The starting design was a 94-residue minibinder directed at a TNase-like domain-containing protein from Chelatococcus. All structures and binding outcomes described here were predicted, not measured.

Target sequence: MERSEIPAAVSVRGVAQRGTFAAEVLRVVDGDTIEARVAVWPGHEIRTKVRIAGLDAPERAGRCREERRAAQAAHEALARLVRDGGIVLSQVQPDKYFGRVVARVFDAKDQDVGALLREAGHARAYAGGRRDSWCNGQAQHRDPPVTPMRQG

Starting binder sequence: QRRRLTRRERLLLIKRLRADEKIAILMLRENPGSPQLQFLLHMIRYFRRKLENEDDDDDDDDDDDDEDRDEEREQLFAVLRVMESVKDYWYRNR

A model of the two together, with the target as the first chain:
């Protein structure tokens, strides 16, 4: 009895030993989410939304103007980073919502898109738990310490 | 498509996902570390668990997730099509 083998050639280029997938960006949803066609098998793609792992990005529906502006900037930065359309996904995990996955995303130059967004100030590292406000100061501190604001 | 899965359709999909899950596990034993099989197994398990958990506790009337439901169905069937191609390859190479 002989066993079938799955071809190793279905590994994606550039990072084959890390369990990666080539994908084509269809659109940028917001500053930490893209929609892509993911090449999972020869001749087959799965269309899904990809949340970039490990990021806390500002929300477009954020409560303050600063957060909303930051969300727009993050969206534009992500769009520029993936403008060539080709990306590589790694460490793909299902999300709690159907139609979405969480993954590390690399651009055509094999650069970590999440790291680039963080370095540019468009997102913060996130490992779970509470998130800090994207508004100037804390959300609970609309009146900053009495002395500096009142003097200024 | 905005049409909900009927109960019968859902049960048939669960049965297929359970079978495909067992097959994907066997294939991974033959090809440990395959990223394609790991991806497929994760997606198969995710959809199986989701459909199994919806059968008795689903309060999905007035759901605002019509777009998500369409995406879910498209993605589920894409996963099933990929798994069929993987199985066809595996059988042809036995």
């Amino acid at each position: 009895m002989e066993r079938s083998e799955i071809p190793a050639a279905v590994s994606v280029r550039g990072v084959a030993q890390r369990g990666t997938f080539a994908a084509e960006v269809l659109r940028v949803v917001d500053g930490d989410t893209i929609e892509a066609r993911v090449a999972v098998w020869p001749g087959h793609e799965i269309r899904t939304k990809v949340r970039i792992a490990g990021l806390d990005a500002p929300e477009r529906a954020g409560r303050c103007r600063e957060e909303r502006r930051a969300a727009q900037a993050a969206h534009e930065a992500l769009a520029r980073l993936v403008r060539d359309g080709g990306i590589v996904l790694s460490q793909v995990q299902p999300d709690k919502y159907f139609g979405r996955v969480v993954a590390r995303v690399f651009d055509a130059k094999d650069q970590d898109v999440g790291a680039l967004l963080r370095e540019a100030g468009h997102a913060r590292a996130y490992a779970g738990g509470r998130r800090d406000s994207w508004c100037n100061g804390q959300a609970q501190h609309r009146d900053p310490p009495v002395t500096p604001m009142r003097q200024g | 498509q905005r049409r909900r899965l009927t109960r019968r359709e859902r049960l048939l999909l669960i049965k297929r996902l359970r079978a495909d899950e067992k097959i994907a596990i066997l294939m991974l034993r033959e090809n440990p570390g395959s990223p394609q099989l790991q991806f497929l197994l994760h997606m198969i398990r995710y959809f199986r668990r989701k459909l199994e958990n919806e059968d008795d506790d689903d309060d999905d009337d007035d759901d605002d997730d019509d777009e998500d439901r369409d995406e879910e169905r498209e993605q589920l069937f894409a996963v099933l099509r990929v798994m069929e191609s993987v199985k066809d390859y595996w059988y042809r190479n036995r």

The binder rested mainly on its second and third helices. From helix 2, Phe39 lay against the target's Phe21, Val40 and Val92, while Tyr46 reached the target's loop residue Phe98. Helix 3 ran along target residues Val40, Trp41, His44 and Ile46. Each round modified the parent sequence, meaning the best design up to that point.

## Round 1: F47D/E54D/N93H/R94E

Binder residues Phe47 and Glu54 had no stable partners, and Asn93 and Arg94 only grazed the target's N-terminus. With all four replacements, predicted affinity was unchanged, and the parent was retained. The pose shifted, but none of the new side chains engaged the target.

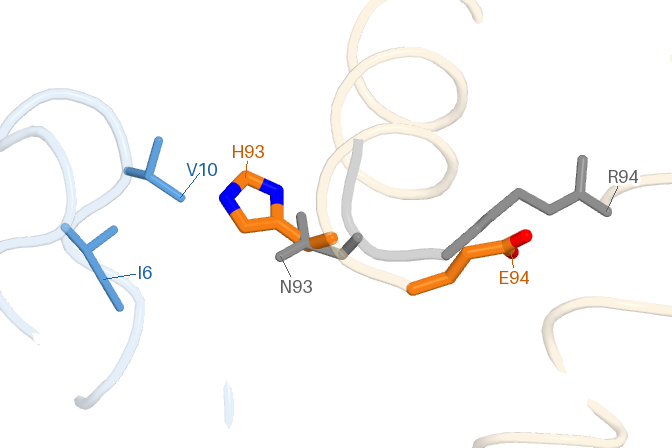
N93H/R94E near target Ile6 and Val10, with the old binder overlaid on the new pose (old side chains gray, new orange, target residues blue). Dashes in these pictures mark polar contacts in a single prediction; the text counts only contacts that most of the models share.

## Round 2: K50Y

Lys50, in binder helix 2, made no lasting contact. The K50Y variant's estimated affinity was close to the parent's, and it was set aside. Tyrosine likewise found no partner.

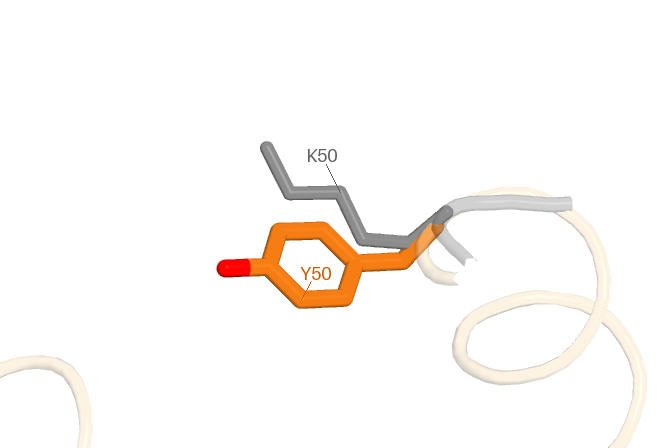
K50Y, with the old binder overlaid on the new pose and no target residue close enough to draw.

## Round 3: F39L/K50L/D68G/R94M

Of these binder positions, only Phe39 was substantially engaged, with target Phe21, Val40 and Val92. With the replacements in place, modelled binding stayed about the same, and the parent stood. Leu39 kept only Phe21 in a shifted pose, where binder Gln75 gained packing on target Arg47, perhaps in compensation.

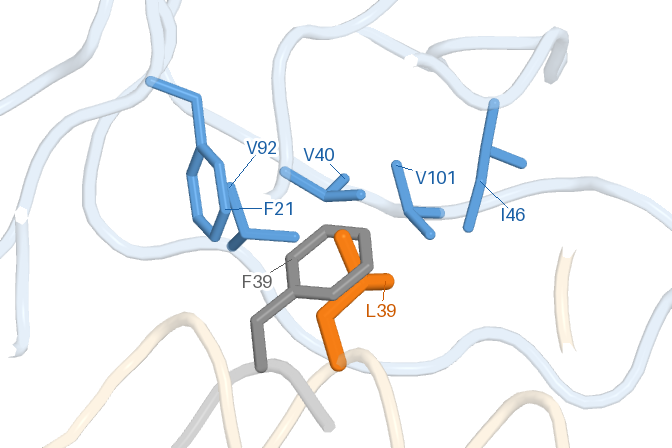
F39L among target Phe21, Val40, Ile46, Val92 and Val101.

## Round 4: Y46L

Binder Tyr46 leaned on target Phe98. Once Y46L was introduced, predicted affinity remained level, and the replacement was not kept. Leucine preserved the contact despite a change in pose, suggesting that it did not require an aromatic ring.

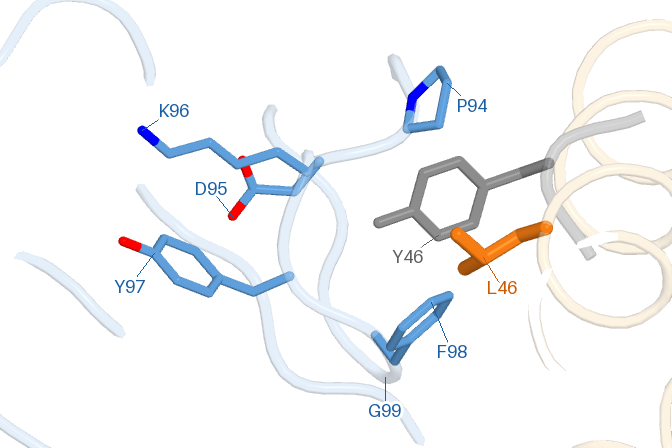
Y46L beside target Tyr97, Phe98 and Gly99.

## Round 5: Y46E

The same tyrosine, against target Phe98, was next replaced by glutamate. The variant's affinity was estimated to be higher, and it became the parent sequence. Glu46 still touched Phe98, as its methylene groups allow. Binder Met43 and Gln75 gained packing on target Ile46 and Arg47, respectively, although Gln75 lost a backbone hydrogen bond to target Gly99. The benefit may therefore have arisen elsewhere along the interface.

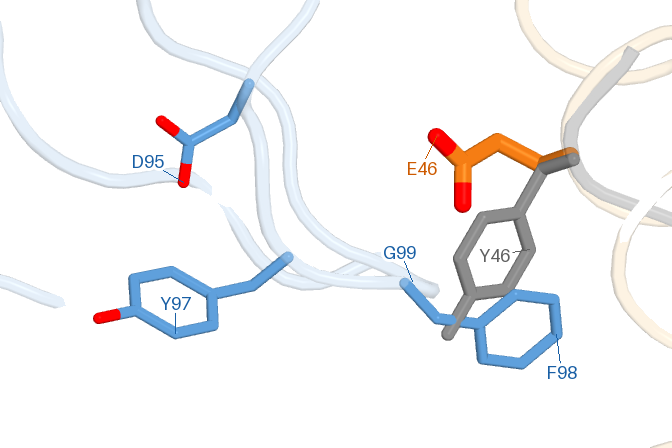
Y46E near target Asp95, Tyr97, Phe98 and Gly99, with the old binder overlaid on the new pose.

## Round 6: Q36F

In the new parent, Gln36 lay against target Phe21 and Trp41. With Q36F in place, computed binding was weaker, and the replacement was dropped. Phenylalanine added target Val40, but binder Phe39 lost target Val38, and binder Ser85 moved its hydrogen bond from target His44 to Trp41. The ring possibly crowded its neighbours.

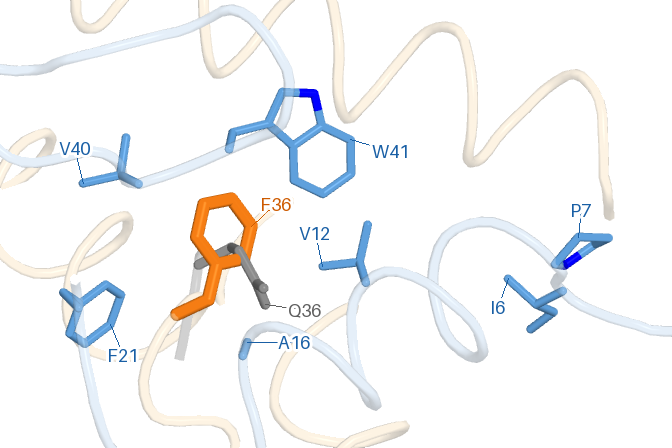
Q36F among target Ile6, Phe21, Val40 and Trp41.

## Round 7: P35A

Pro35, early in binder helix 2, sat on target Gly19 and Phe21. After P35A, predicted affinity rose, and the replacement was carried forward. Alanine had the same partners, so the contacts did not explain the gain; a small residue with a less constrained backbone may have settled more easily.

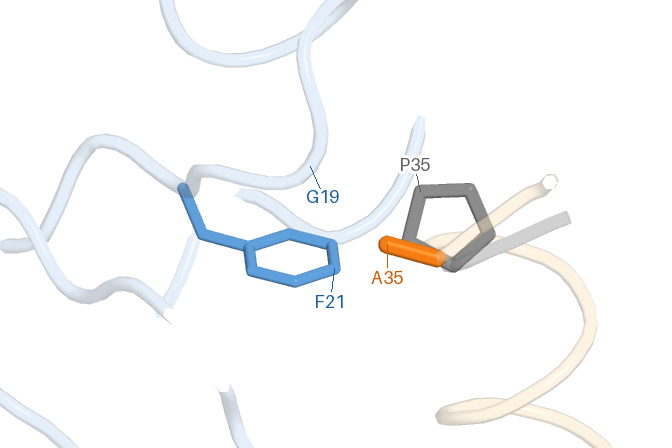
P35A against target Gly19 and Phe21.

## Round 8: R81F

Arg81, in binder helix 3, only brushed target His44. The R81F variant's estimated affinity was far below the parent's, and it was discarded. No reliable pose emerged, leaving the cause uncertain, although an exposed charge had presumably become exposed hydrophobic surface.

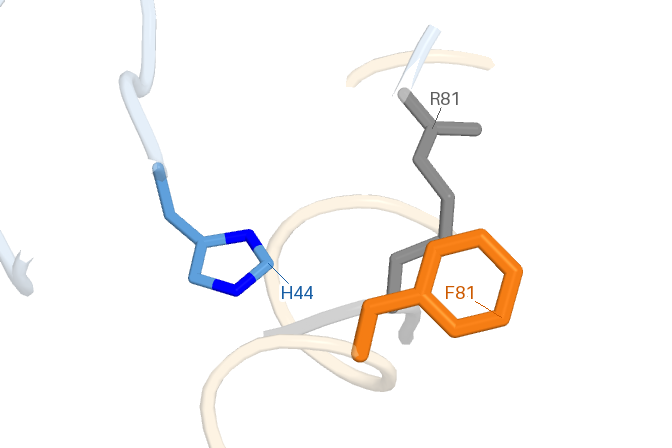
R81F near target His44.

## Round 9: E46H

The parent's Glu46 touched target Phe98 and now hydrogen-bonded to the backbone of target Gly99. With E46H in place, predicted binding weakened, so glutamate stayed. Histidine kept both interactions and also packed against Gly99. However, binder Phe47 and Lys50 lost their contacts with Phe98, and Met43 left target Ile46, which may account for the decline.

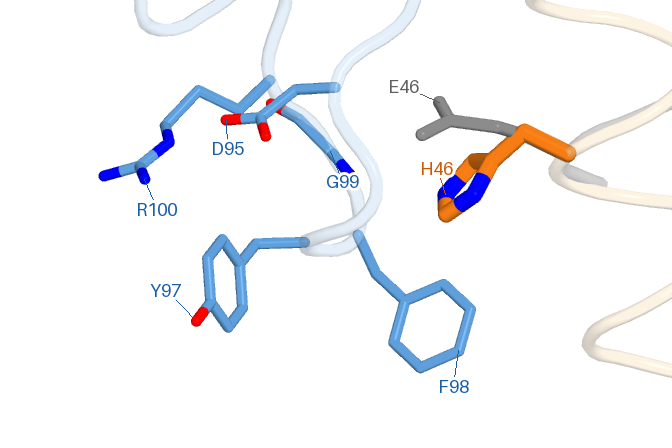
E46H beside target Phe98, Gly99 and Arg100.

## Round 10: F39I

Binder Phe39 by now filled a hydrophobic patch formed by target Phe21, Val38, Val40, Ile46, Val92 and Val101. Once F39I was introduced, expected affinity fell, and phenylalanine was retained. The pose moved, and isoleucine reached only Phe21 and Val92, probably being too short to span the patch.

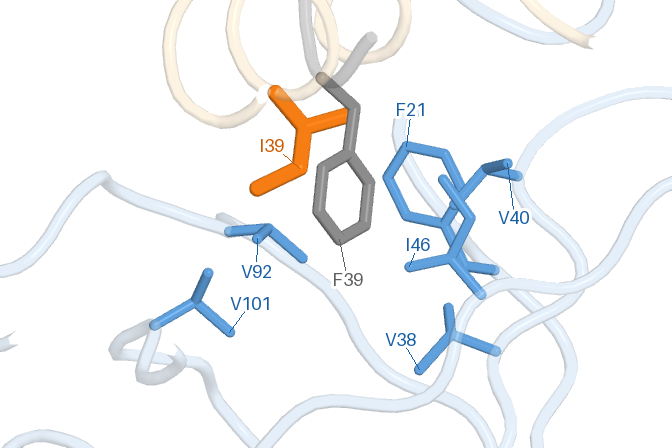
F39I among target Phe21, Val38, Val40, Ile46, Val92 and Val101.

## Round 11: F47H/V82T/S85A/V86A

Binder Phe47 touched target Phe98. In helix 3, Val82 met target Val40, Trp41 and His44, Ser85 hydrogen-bonded to His44, and Val86 rested on Trp41. The variant's estimated affinity exceeded the parent's, and all four replacements were adopted.

Each position kept its packing partners, although Ala85 could not form the hydrogen bond. Binder Phe39 and Leu40 gained target Thr48 and Val40, respectively, while Met43 and Gln75 gave up the packing acquired in round 5. Smaller side chains may have let the helices seat better, but no single replacement could be credited.

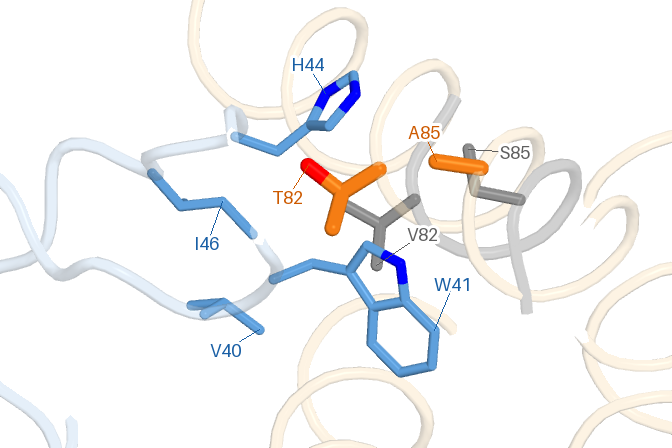
V82T/S85A against target Val40, Trp41, His44 and Ile46.

## Round 12: A35L/L37F/E74Q/A86I

Binder Ala35 contacted target Gly19 and Phe21, Leu37 was free, Glu74 grazed target Arg47, and Ala86 touched target Trp41. With these replacements in place, modelled binding was much weaker, and the set was rejected. Leu35 and Ile86 kept their partners and Phe37 reached Trp41, but Phe39 lost target Val38, Thr48 and Val101. The combined bulk plausibly lifted it from its patch.

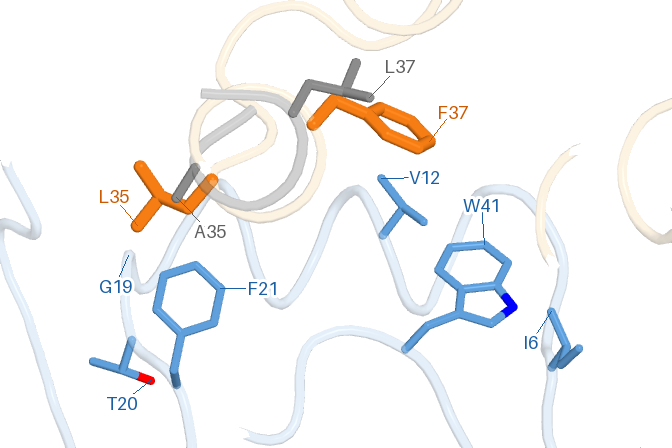
A35L/L37F near target Gly19, Phe21 and Trp41.

## Round 13: P32G/E46Y/A78N/T82S

In the binder, Pro32 had no partner, Glu46 met target Phe98, Ala78 lay on target Ile46, and Thr82 contacted target Val40, Trp41 and His44. After these replacements, predicted affinity dropped sharply, and the parent was kept. Asn78 and Ser82 only skimmed the target, while Tyr46 touched Phe98 and Gly99, and binder His47 and Lys50 left Phe98. Lost nonpolar packing along helix 3 was a plausible contributor.

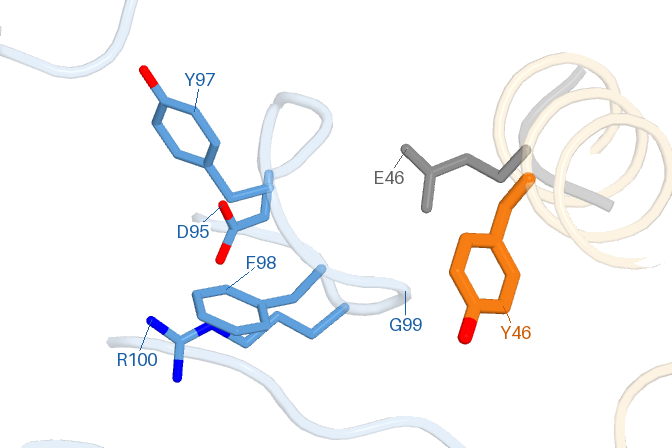
E46Y beside target Tyr97, Phe98, Gly99 and Arg100.

## Round 14: P32E

Pro32, in the loop before binder helix 2, lacked a steady contact. The P32E variant's estimated affinity was near the parent's, and it was not adopted. Glutamate remained equally unengaged.

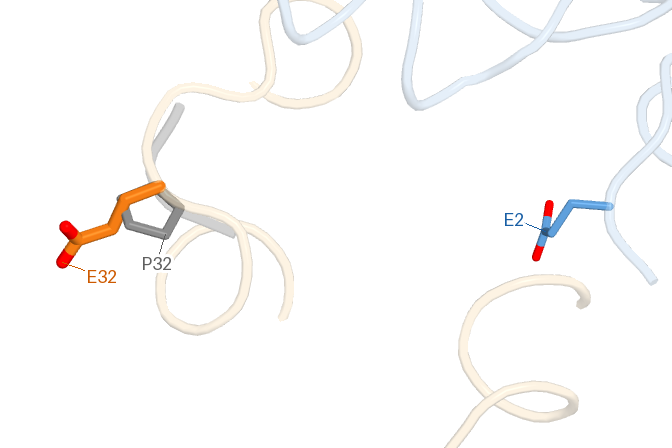
P32E near target Glu2.

## Round 15: Y89Q

Tyr89, late in binder helix 3, packed against target Ile6 and Trp41. With Y89Q in place, computed binding was about the same, so tyrosine stayed. Glutamine lost Ile6 but both touched and hydrogen-bonded to Trp41, apparently an even exchange.

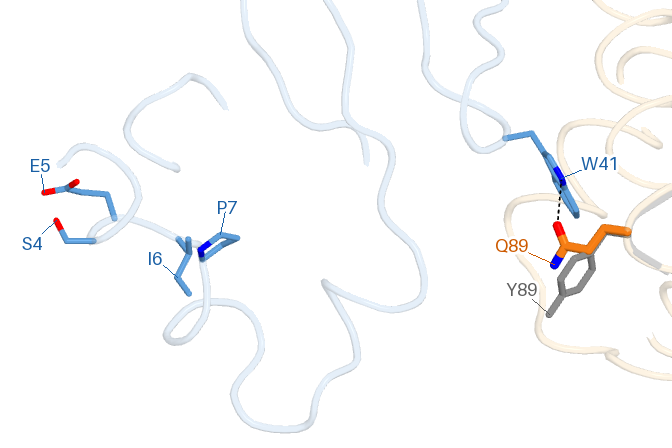
Y89Q near target Ile6, Pro7 and Trp41.

## Round 16: E72T

Binder Glu72 lay against target Phe98. Once E72T was introduced, predicted affinity was unchanged, as was the parent. Threonine maintained the contact, suggesting that the charge was dispensable.

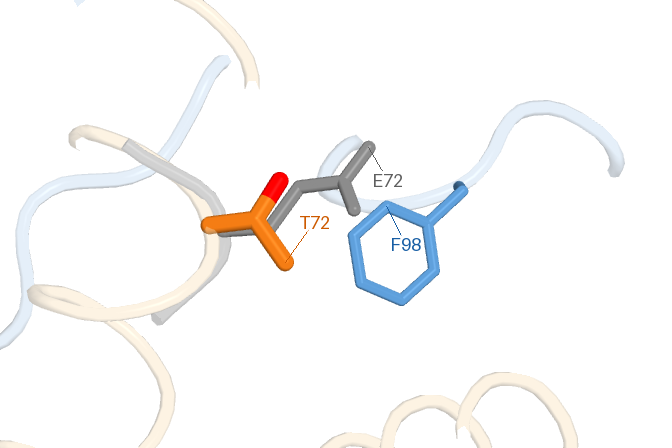
E72T beside target Phe98.

## Round 17: N31Y/F39Q/H47A/K50N

Binder Asn31 grazed target Met1, Phe39 occupied the hydrophobic patch, and His47 and Lys50 touched target Phe98. The variant's affinity was estimated to be far lower, and it was discarded. Tyr31 reached target Ile6 and Asn50 kept Phe98, but Ala47 scarcely met it, and Gln39 retained only target Phe21. A polar amide in that patch was a likely, though not isolated, cause.

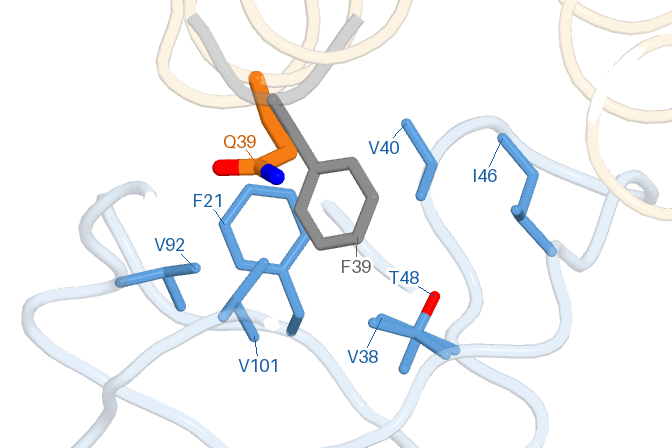
F39Q among target Phe21, Val38, Val40, Thr48, Val92 and Val101.

## Round 18: E46Y/D56A/D57N/E72S

Binder Glu46 and Glu72 both touched target Phe98, whereas Asp56 and Asp57 had no partners. With the replacements in place, predicted binding was comparable to the parent's, and none was kept. Tyr46 contacted Phe98 and Gly99, binder His42 hydrogen-bonded to the backbone of target Arg100, and positions 47, 50 and 72 lost Phe98. Tyrosine was thus tolerated in this combination, making it an unlikely sole cause of the decline in round 13.

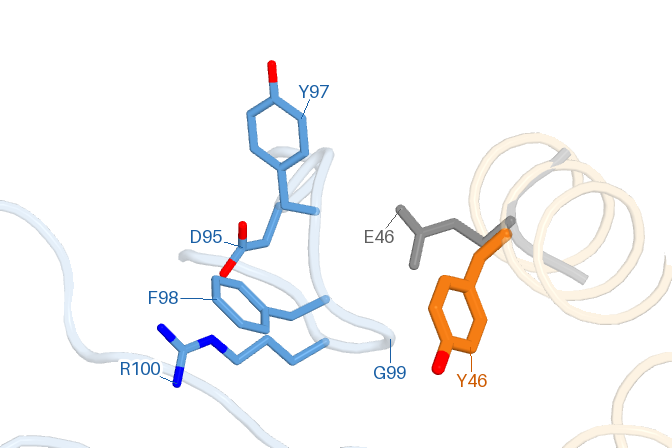
E46Y near target Asp95, Phe98, Gly99 and Arg100.

## The resulting design

The best design overall, from round 11, carried P35A/Y46E/F47H/V82T/S85A/V86A. Its interface was modelled with confidence, and its predicted binding far exceeded that of the starting design.

Final binder sequence: QRRRLTRRERLLLIKRLRADEKIAILMLRENPGSAQLQFLLHMIREHRRKLENEDDDDDDDDDDDDEDRDEEREQLFAVLRTMEAAKDYWYRNR

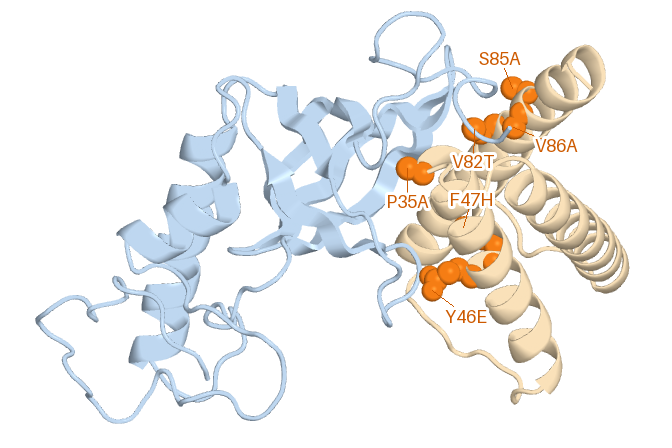
The final complex, with the target pale blue, the binder pale orange and side chains differing from the start as orange spheres.

The predictions favored phenylalanine at binder position 39, spread across target Phe21, Val38, Val40, Thr48, Val92 and Val101, with alanine at 35 and glutamine rather than phenylalanine at 36. Along target Val40, Trp41, His44 and Ile46, they favored compact, methyl-bearing residues: Ala78, Val79, Thr82, Ala85 and Ala86. Target Phe98 was best served by Glu46, supported by His47 and Lys50, while positions 72 and 89 tolerated smaller polar residues.

The changes to avoid were isoleucine at 39, histidine at 46 and phenylalanine at 81. On evidence from combined replacements only, the predictions also disfavored glutamine at 39, added bulk at 35, 37 and 86, and asparagine at 78 with serine at 82.